# Minibinder design against PI3K regulatory subunit beta

The target was the SH3 domain of human phosphatidylinositol 3-kinase regulatory subunit beta. The site was made mostly of loops, with a short helical turn and some strand residues, and mixed aromatic and charged side chains.

Target sequence: GPLGSMAGPEGFQYRALYPFRRERPEDLELLPGDVLVVSRAALQALGVAEGGERCPQSVGWMPGLNERTRQRGDFPGTYVEFLGPVALAR

Starting binder (91 residues): MRELIEELLSLLGYTEEAHEKVEEIIRAYEAKRAREAADGVIEFSAEYGNEETRPVFAKLQLAFFTLDKGRLSEEEVEERIREMIEKLRAQ

Folding the sequences together gives this model.
């Protein structure tokens, strides 16, 4: 029969350590303390191996959602710290 | 680039010994290996950074990484470092 549901994170949360101002239209502004969500699929598309999500500074530019503003865009991984896995909403 | 990095470190309060530790970073940058330079900044910041200096190193690392991705020119990287220096001098 079909495989059962697999447990696992659909995304990952990060906390902004430093402010980041938009310099290009695709940039996602950050204020310290902001929470960013990055999907597992996005990290896979960037070639990040399992576990690499824990080292955002080594990933570089990351696509994500800022939970405070509900804005999407690219932000620098070196400006955030890894918080942990999260189930993605809708 | 060397003069900008040396001025930045001096303003951040690092001694001559720390300047010697960044030689690999400077050499990598001068050899057009911007990603290697960016990685070197990460390593330097982990070993020698503190709460006050890590934000500056994060900006420096980002500039080198972005250059490696072709989203900045070397002139733009230097301008960003000069802005870091100017902000530190205003403190």
């Amino acid at each position: 029969g079909p495989l059962g549901s697999m447990a696992g994170p659909e995304g990952f949360q990060y906390r902004a350590l430093y402010p980041f101002r938009r310099e290009r239209p695709e940039d996602l502004e950050l204020l310290p303390g902001d929470v960013l969500v990055v999907s597992r699929a996005a990290l896979q598309a960037l070639g990040v191996a399992e576990g690499g999500e824990r080292c955002p500074q080594s990933v570089g530019w990351m696509p994500g959602l800022n939970e405070r503003t509900r804005q999407r865009g690219d932000f620098p991984g070196t400006y955030v710290e890894f918080l942990g896995p999260v189930a993605l909403a809708r | 680039m060397r003069e900008l990095i040396e001025e930045l470190l001096s303003l951040l309060g690092y001694t001559e010994e720390a300047h010697e530790k960044v030689e690999e970073i400077i050499r990598a940058y001068e050899a057009k290996r911007a990603r290697e330079a960016a990685d070197g900044v990460i390593e330097f910041s982990a070993e020698y950074g503190n709460e006050e200096t890590r934000p500056v190193f994060a900006k420096l690392q980002l500039a080198f990484f972005t250059l490696d991705k072709g989203r900045l020119s070397e002139e733009e990287v230097e301008e960003r470092i000069r802005e870091m220096i100017e902000k530190l001098r205003a403190q």

All structures here were modelled, and every effect on binding is a prediction drawn from them rather than a measurement. Each mutant was built on the incumbent, the best design up to that point, and compared with it.

## 1. R54V

Binder R54, on helix 4, only grazed target Y18. With valine there, predicted binding was weaker. The mutant could not be placed reliably on the target. So marginal a contact does little to explain this, though valine's poor fit to helices may have contributed.

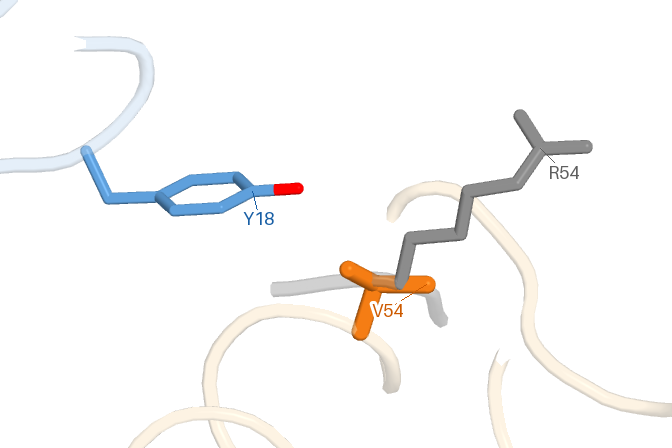
R54V near target Y18, with the old side chain gray, the new one orange and target residues blue. These views use one predicted model apiece and draw its polar contacts as dashes; a bond that most other predictions lack is treated as absent in the text.

## 2. L62Q

Binder L62, on helix 4, nestled against target W61, P76 and Y79. Glutamine was expected to reduce affinity, and the modelled binding mode became uncertain. A polar amide probably suited this hydrophobic patch poorly.

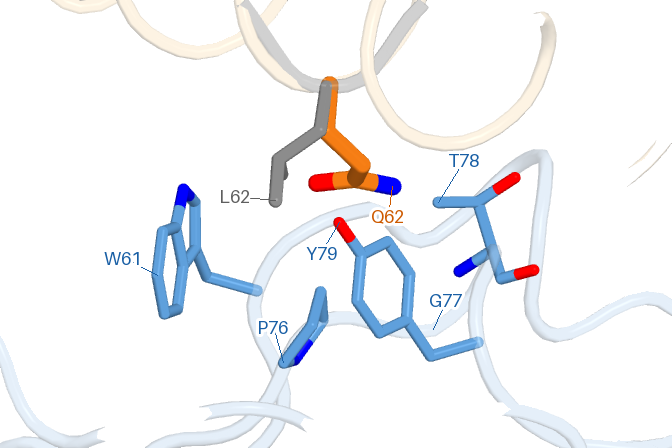
L62Q laid onto the incumbent's pose, with target W61, P76 and Y79.

## 3. R71A

Binder R71, in a loop, formed salt bridges with target E26 and D27 and leaned on W61. Its backbone hydrogen-bonded to target R24, whose positive charge lay close to its own. Predicted binding was weaker with alanine. No dependable pose emerged, plausibly because a methyl group can neither pair with the acids nor cover the tryptophan.

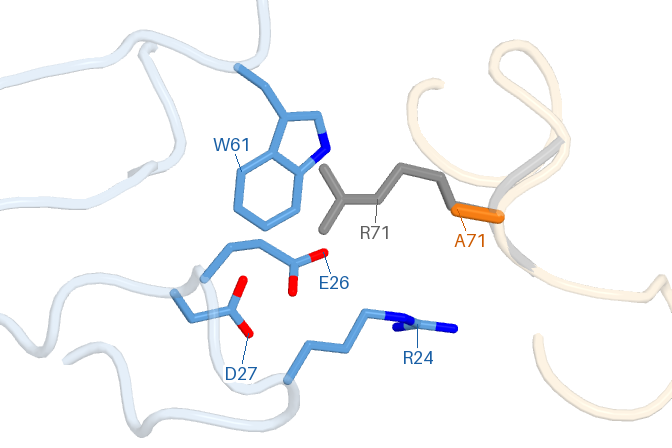
R71A laid onto the incumbent's pose, with target R24, E26, D27 and W61.

## 4. R54E

This replacement reversed the charge of binder R54, at the fringe of target Y18. It was expected to enhance affinity greatly, and the mutant became the incumbent.

E54 still only brushed Y18. Elsewhere, the backbone of binder A58 gained a hydrogen bond to target T78 and binder F65 came against T78, while binder R71 lost its salt bridge to target E26. Since valine had not helped, removing arginine was apparently not enough. The acid may have helped helix 4 settle against T78, but its own contacts did not show how.

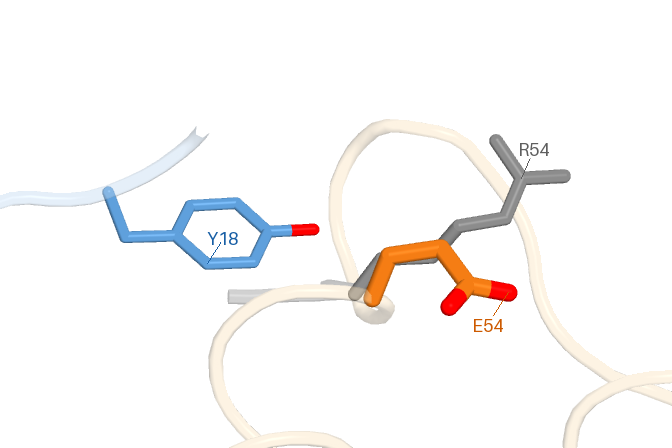
R54E beside target Y18.

## 5. F65Y

Binder F65, on helix 4, lay against target S58, G60 and T78. Adding a hydroxyl to its ring made predicted binding much weaker, and the complex had no well-defined arrangement. The site may have lacked room or a hydrogen-bond partner for the added group.

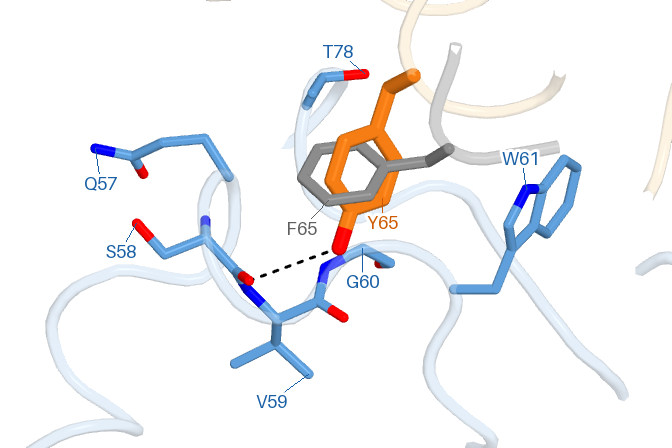
F65Y with target S58, G60, T78 and their neighbors.

## 6. F57L

Binder F57, also on helix 4, had no persistent contact with the target. Leucine was expected to reduce affinity sharply. The mutant's placement was unreliable, which interface contacts cannot explain; the ring may have supported the binder's own fold.

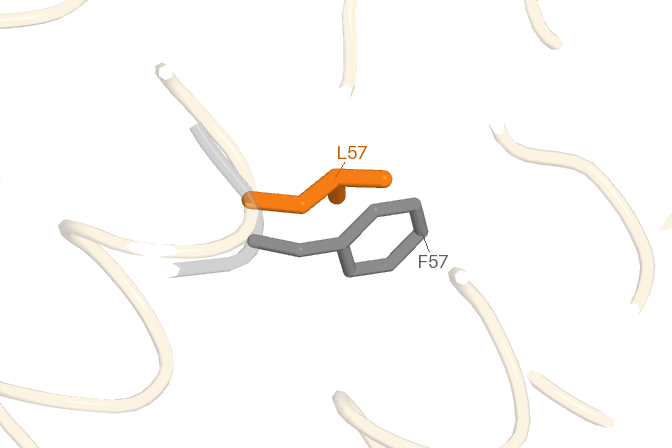
F57L, with no target residue close enough to be drawn.

## 7. F65L

Here leucine replaced the binder ring that rested on target S58, G60 and T78. Predicted binding was far weaker, with no trustworthy pose. Taken with the tyrosine result, this suggested a need for a broad, flat, wholly nonpolar side chain.

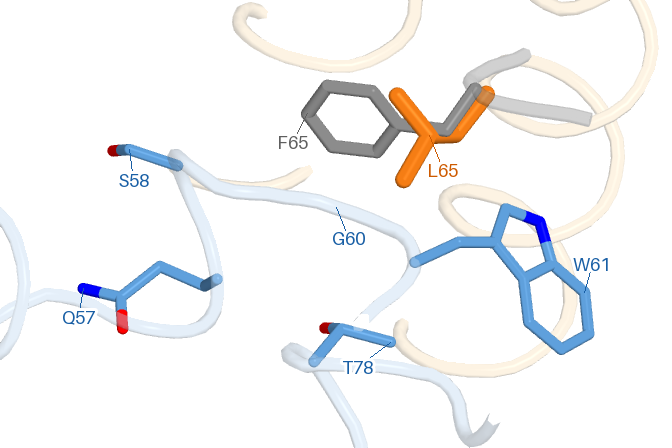
F65L with target S58, G60, T78 and nearby residues.

## 8. A58L

Binder A58, on helix 4, sat against target Y18, T78 and Y79, with its backbone hydrogen-bonded to T78. Leucine was expected to reduce affinity substantially. The model found no convincing way to seat the mutant, probably because the larger side chain crowded a close approach between helix and target.

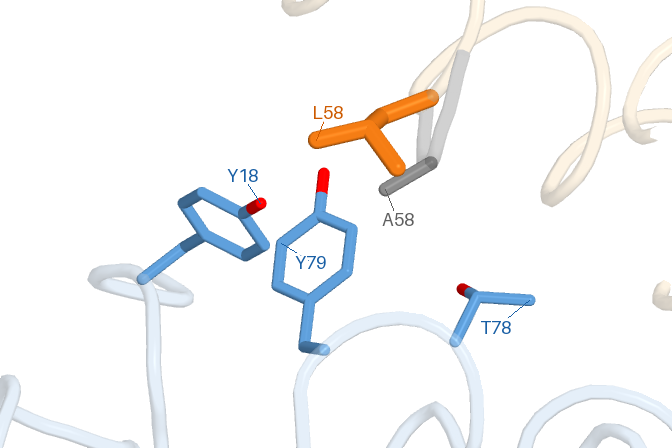
A58L with target Y18, T78 and Y79.

## 9. L62I

This replacement exchanged binder L62, in contact with target W61, P76 and Y79, for its isomer. Predicted binding was much weaker and the pose was left in doubt. Hydrophobicity alone was apparently insufficient: isoleucine branches nearer the backbone and may not have filled the patch as leucine did.

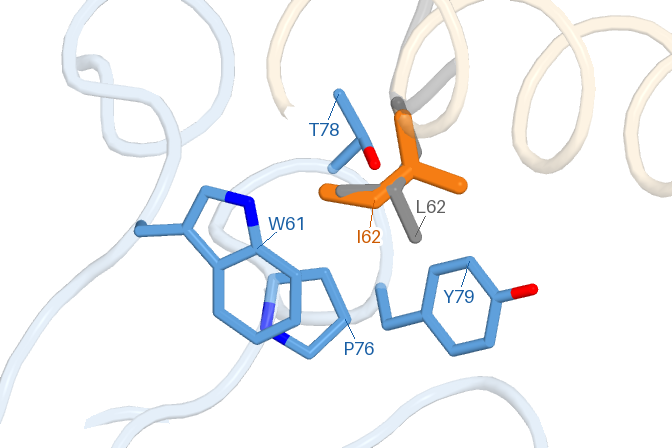
L62I with target W61, P76, T78 and Y79.

## 10. T66S

Binder T66, on helix 4, hydrogen-bonded to target W61. With serine, predicted binding was stronger, and the replacement was carried forward alongside R54E. S66 kept the hydrogen bond, so the contacts gave no clear cause. Dropping the methyl group may have eased the fit or suited the helix better.

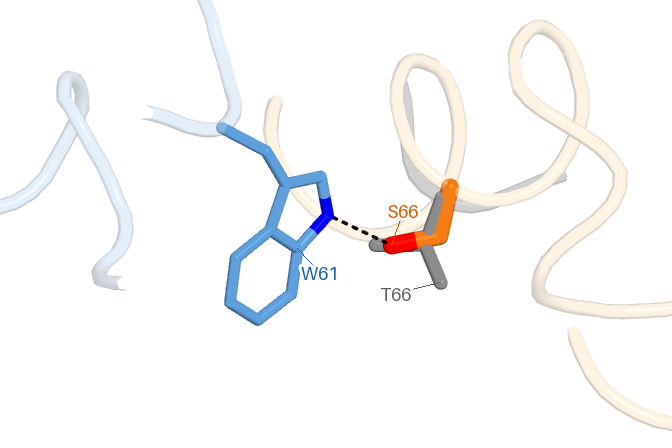
T66S beside target W61.

## 11. F65Y

Tyrosine was tried at binder position 65 with S66 now next door; F65 still touched target S58, G60 and T78. The replacement was expected to reduce affinity markedly.

Y65 retained only the G60 contact. Binder Q61 gained a hydrogen bond to target T78, but binder A58 lost both its packing and its backbone hydrogen bond there, and binder K69 left target W61. The hydroxyl seems to have disturbed the seating of the helix.

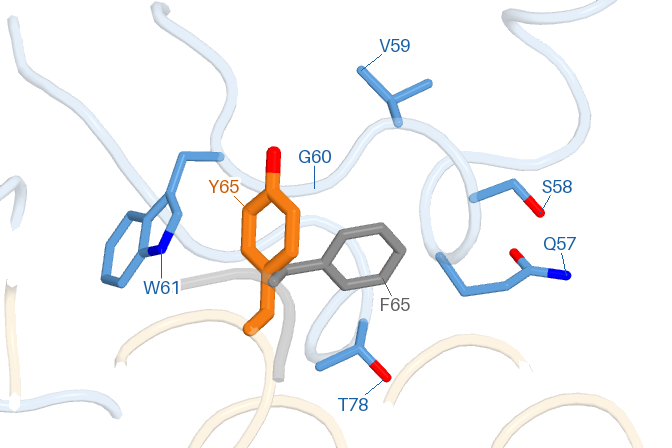
F65Y with target residues Q57 through W61 and T78.

## 12. E54R

Binder E54, in glancing contact with target Y18, was returned to arginine. Predicted binding became far weaker.

R54 also just skimmed Y18, but binder A58 lost its packing and backbone hydrogen bond with target T78, and binder K69 lost contact with target W61. That hydrogen bond had arrived with glutamate and now left with it, supporting an indirect effect of position 54 on how helix 4 sat.

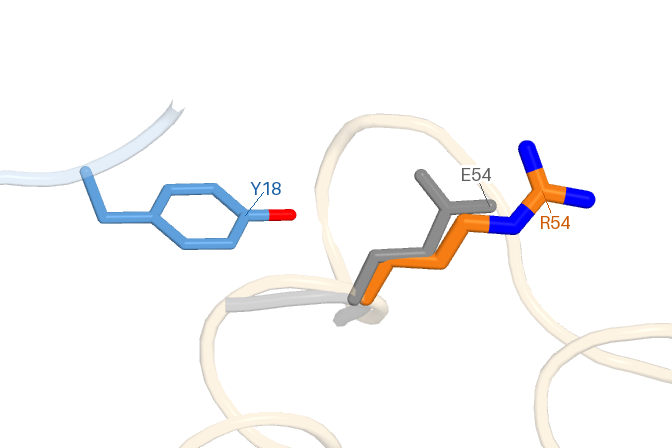
E54R beside target Y18.

## 13. I42L

Binder I42, on helix 3, touched target Q57. Leucine was expected to enhance affinity, and this mutant took over as the incumbent, retaining R54E and T66S.

L42 reached both Q57 and S58. Binder Q61 also gained a hydrogen bond to the backbone of target Q57, and binder F65 made contact with target V59. Branching farther from the backbone probably let leucine fit the target's helical turn more closely.

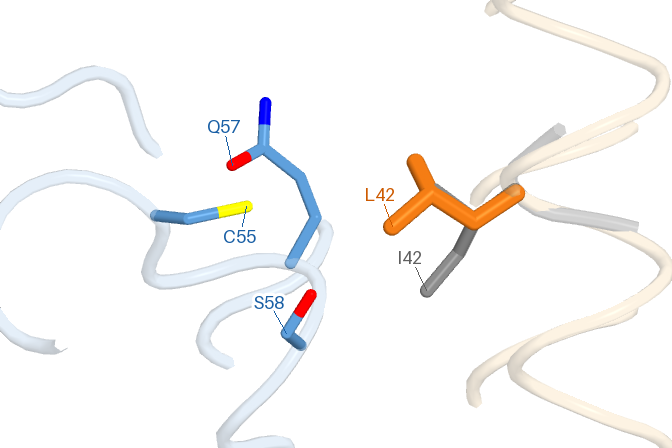
I42L with target C55, Q57 and S58.

## 14. R71N

In the incumbent, binder R71 formed salt bridges with target E23 and D27, lay against R24 and W61, and hydrogen-bonded to R24 through its backbone. Asparagine made predicted binding much weaker, and no reliable complex was obtained. Being short and neutral, it presumably could not stand in for arginine at either the acids or the tryptophan.

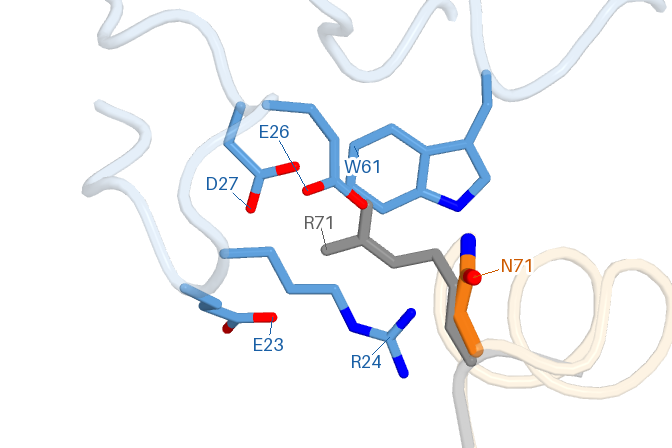
R71N laid onto the incumbent's pose, with target E23, R24, D27 and W61.

## 15. R71H

Histidine replaced the same binder arginine, which linked target E23, R24, D27 and W61. This was expected to reduce affinity.

H71 hydrogen-bonded to R24 and stayed against R24 and W61, but made neither salt bridge. Its ring may have preserved some packing, yet all three replacements here suggested that arginine's charge and reach outweighed any repulsion from target R24.

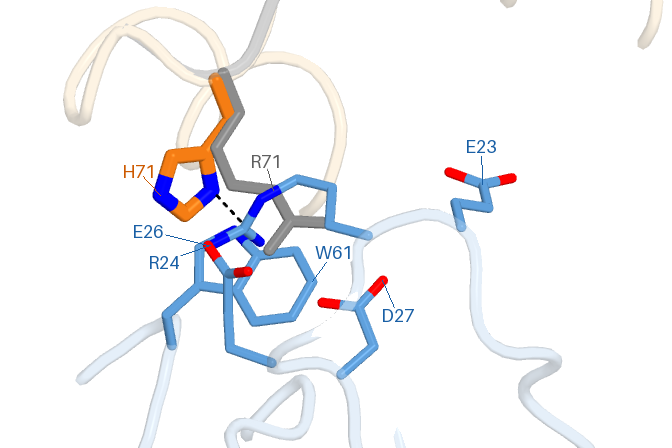
R71H with target E23, R24, D27 and W61.

## 16. A58M

Methionine replaced binder A58, which was tucked against target Y18, T78 and Y79. Predicted binding was considerably weaker.

M58 touched the same three residues but lacked the backbone hydrogen bond to T78. Binder P55 lost contact with target Y18, binder F65 with target V59, and binder R71 its salt bridge to target E23. As with leucine, the extra bulk probably held the helix away from the surface.

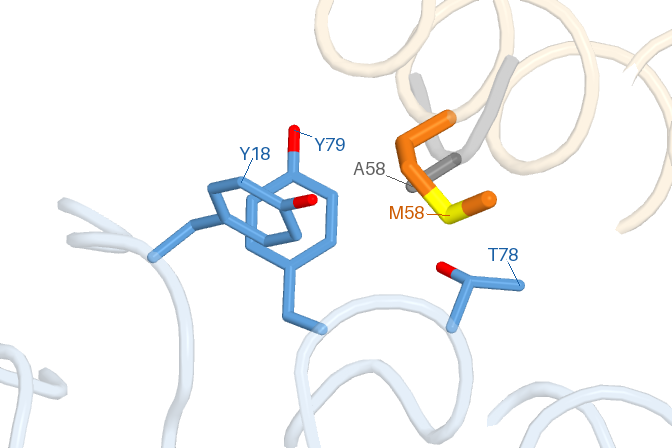
A58M with target Y18, T78 and Y79.

## The final design

The best design was I42L/R54E/T66S. Its interface was modelled with confidence, and its predicted binding was far stronger than that of the starting binder.

Final sequence: MRELIEELLSLLGYTEEAHEKVEEIIRAYEAKRAREAADGVLEFSAEYGNEETEPVFAKLQLAFFSLDKGRLSEEEVEERIREMIEKLRAQ

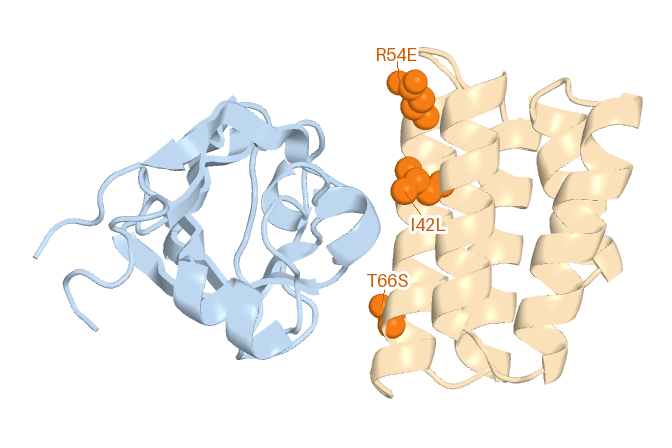
The final complex, with the target pale blue, the binder pale orange and the side chains that differ from the start as orange spheres.

## What the target wants

The predictions favored a closely seated helix 4 with three shape-matched binder residues: a small alanine at 58 against target Y18, T78 and Y79; leucine at 62 against W61, P76 and Y79; and phenylalanine at 65 across S58, V59, G60 and T78. In the following loop they favored arginine at 71, reaching target E23 and D27 while covering W61.

Around this core, they preferred serine to threonine at binder position 66, beside target W61, and leucine to isoleucine at 42, beside Q57 and S58. Glutamate at 54 and phenylalanine at 57 were also favored despite little or no direct contact. Binder R35, P55, Q61, K69 and R80 made further contacts but were never varied.

The predictions argued against bulk at 58, a polar or beta-branched residue at 62, tyrosine or leucine at 65, a shorter uncharged residue at 71, arginine or valine at 54, and leucine at 57.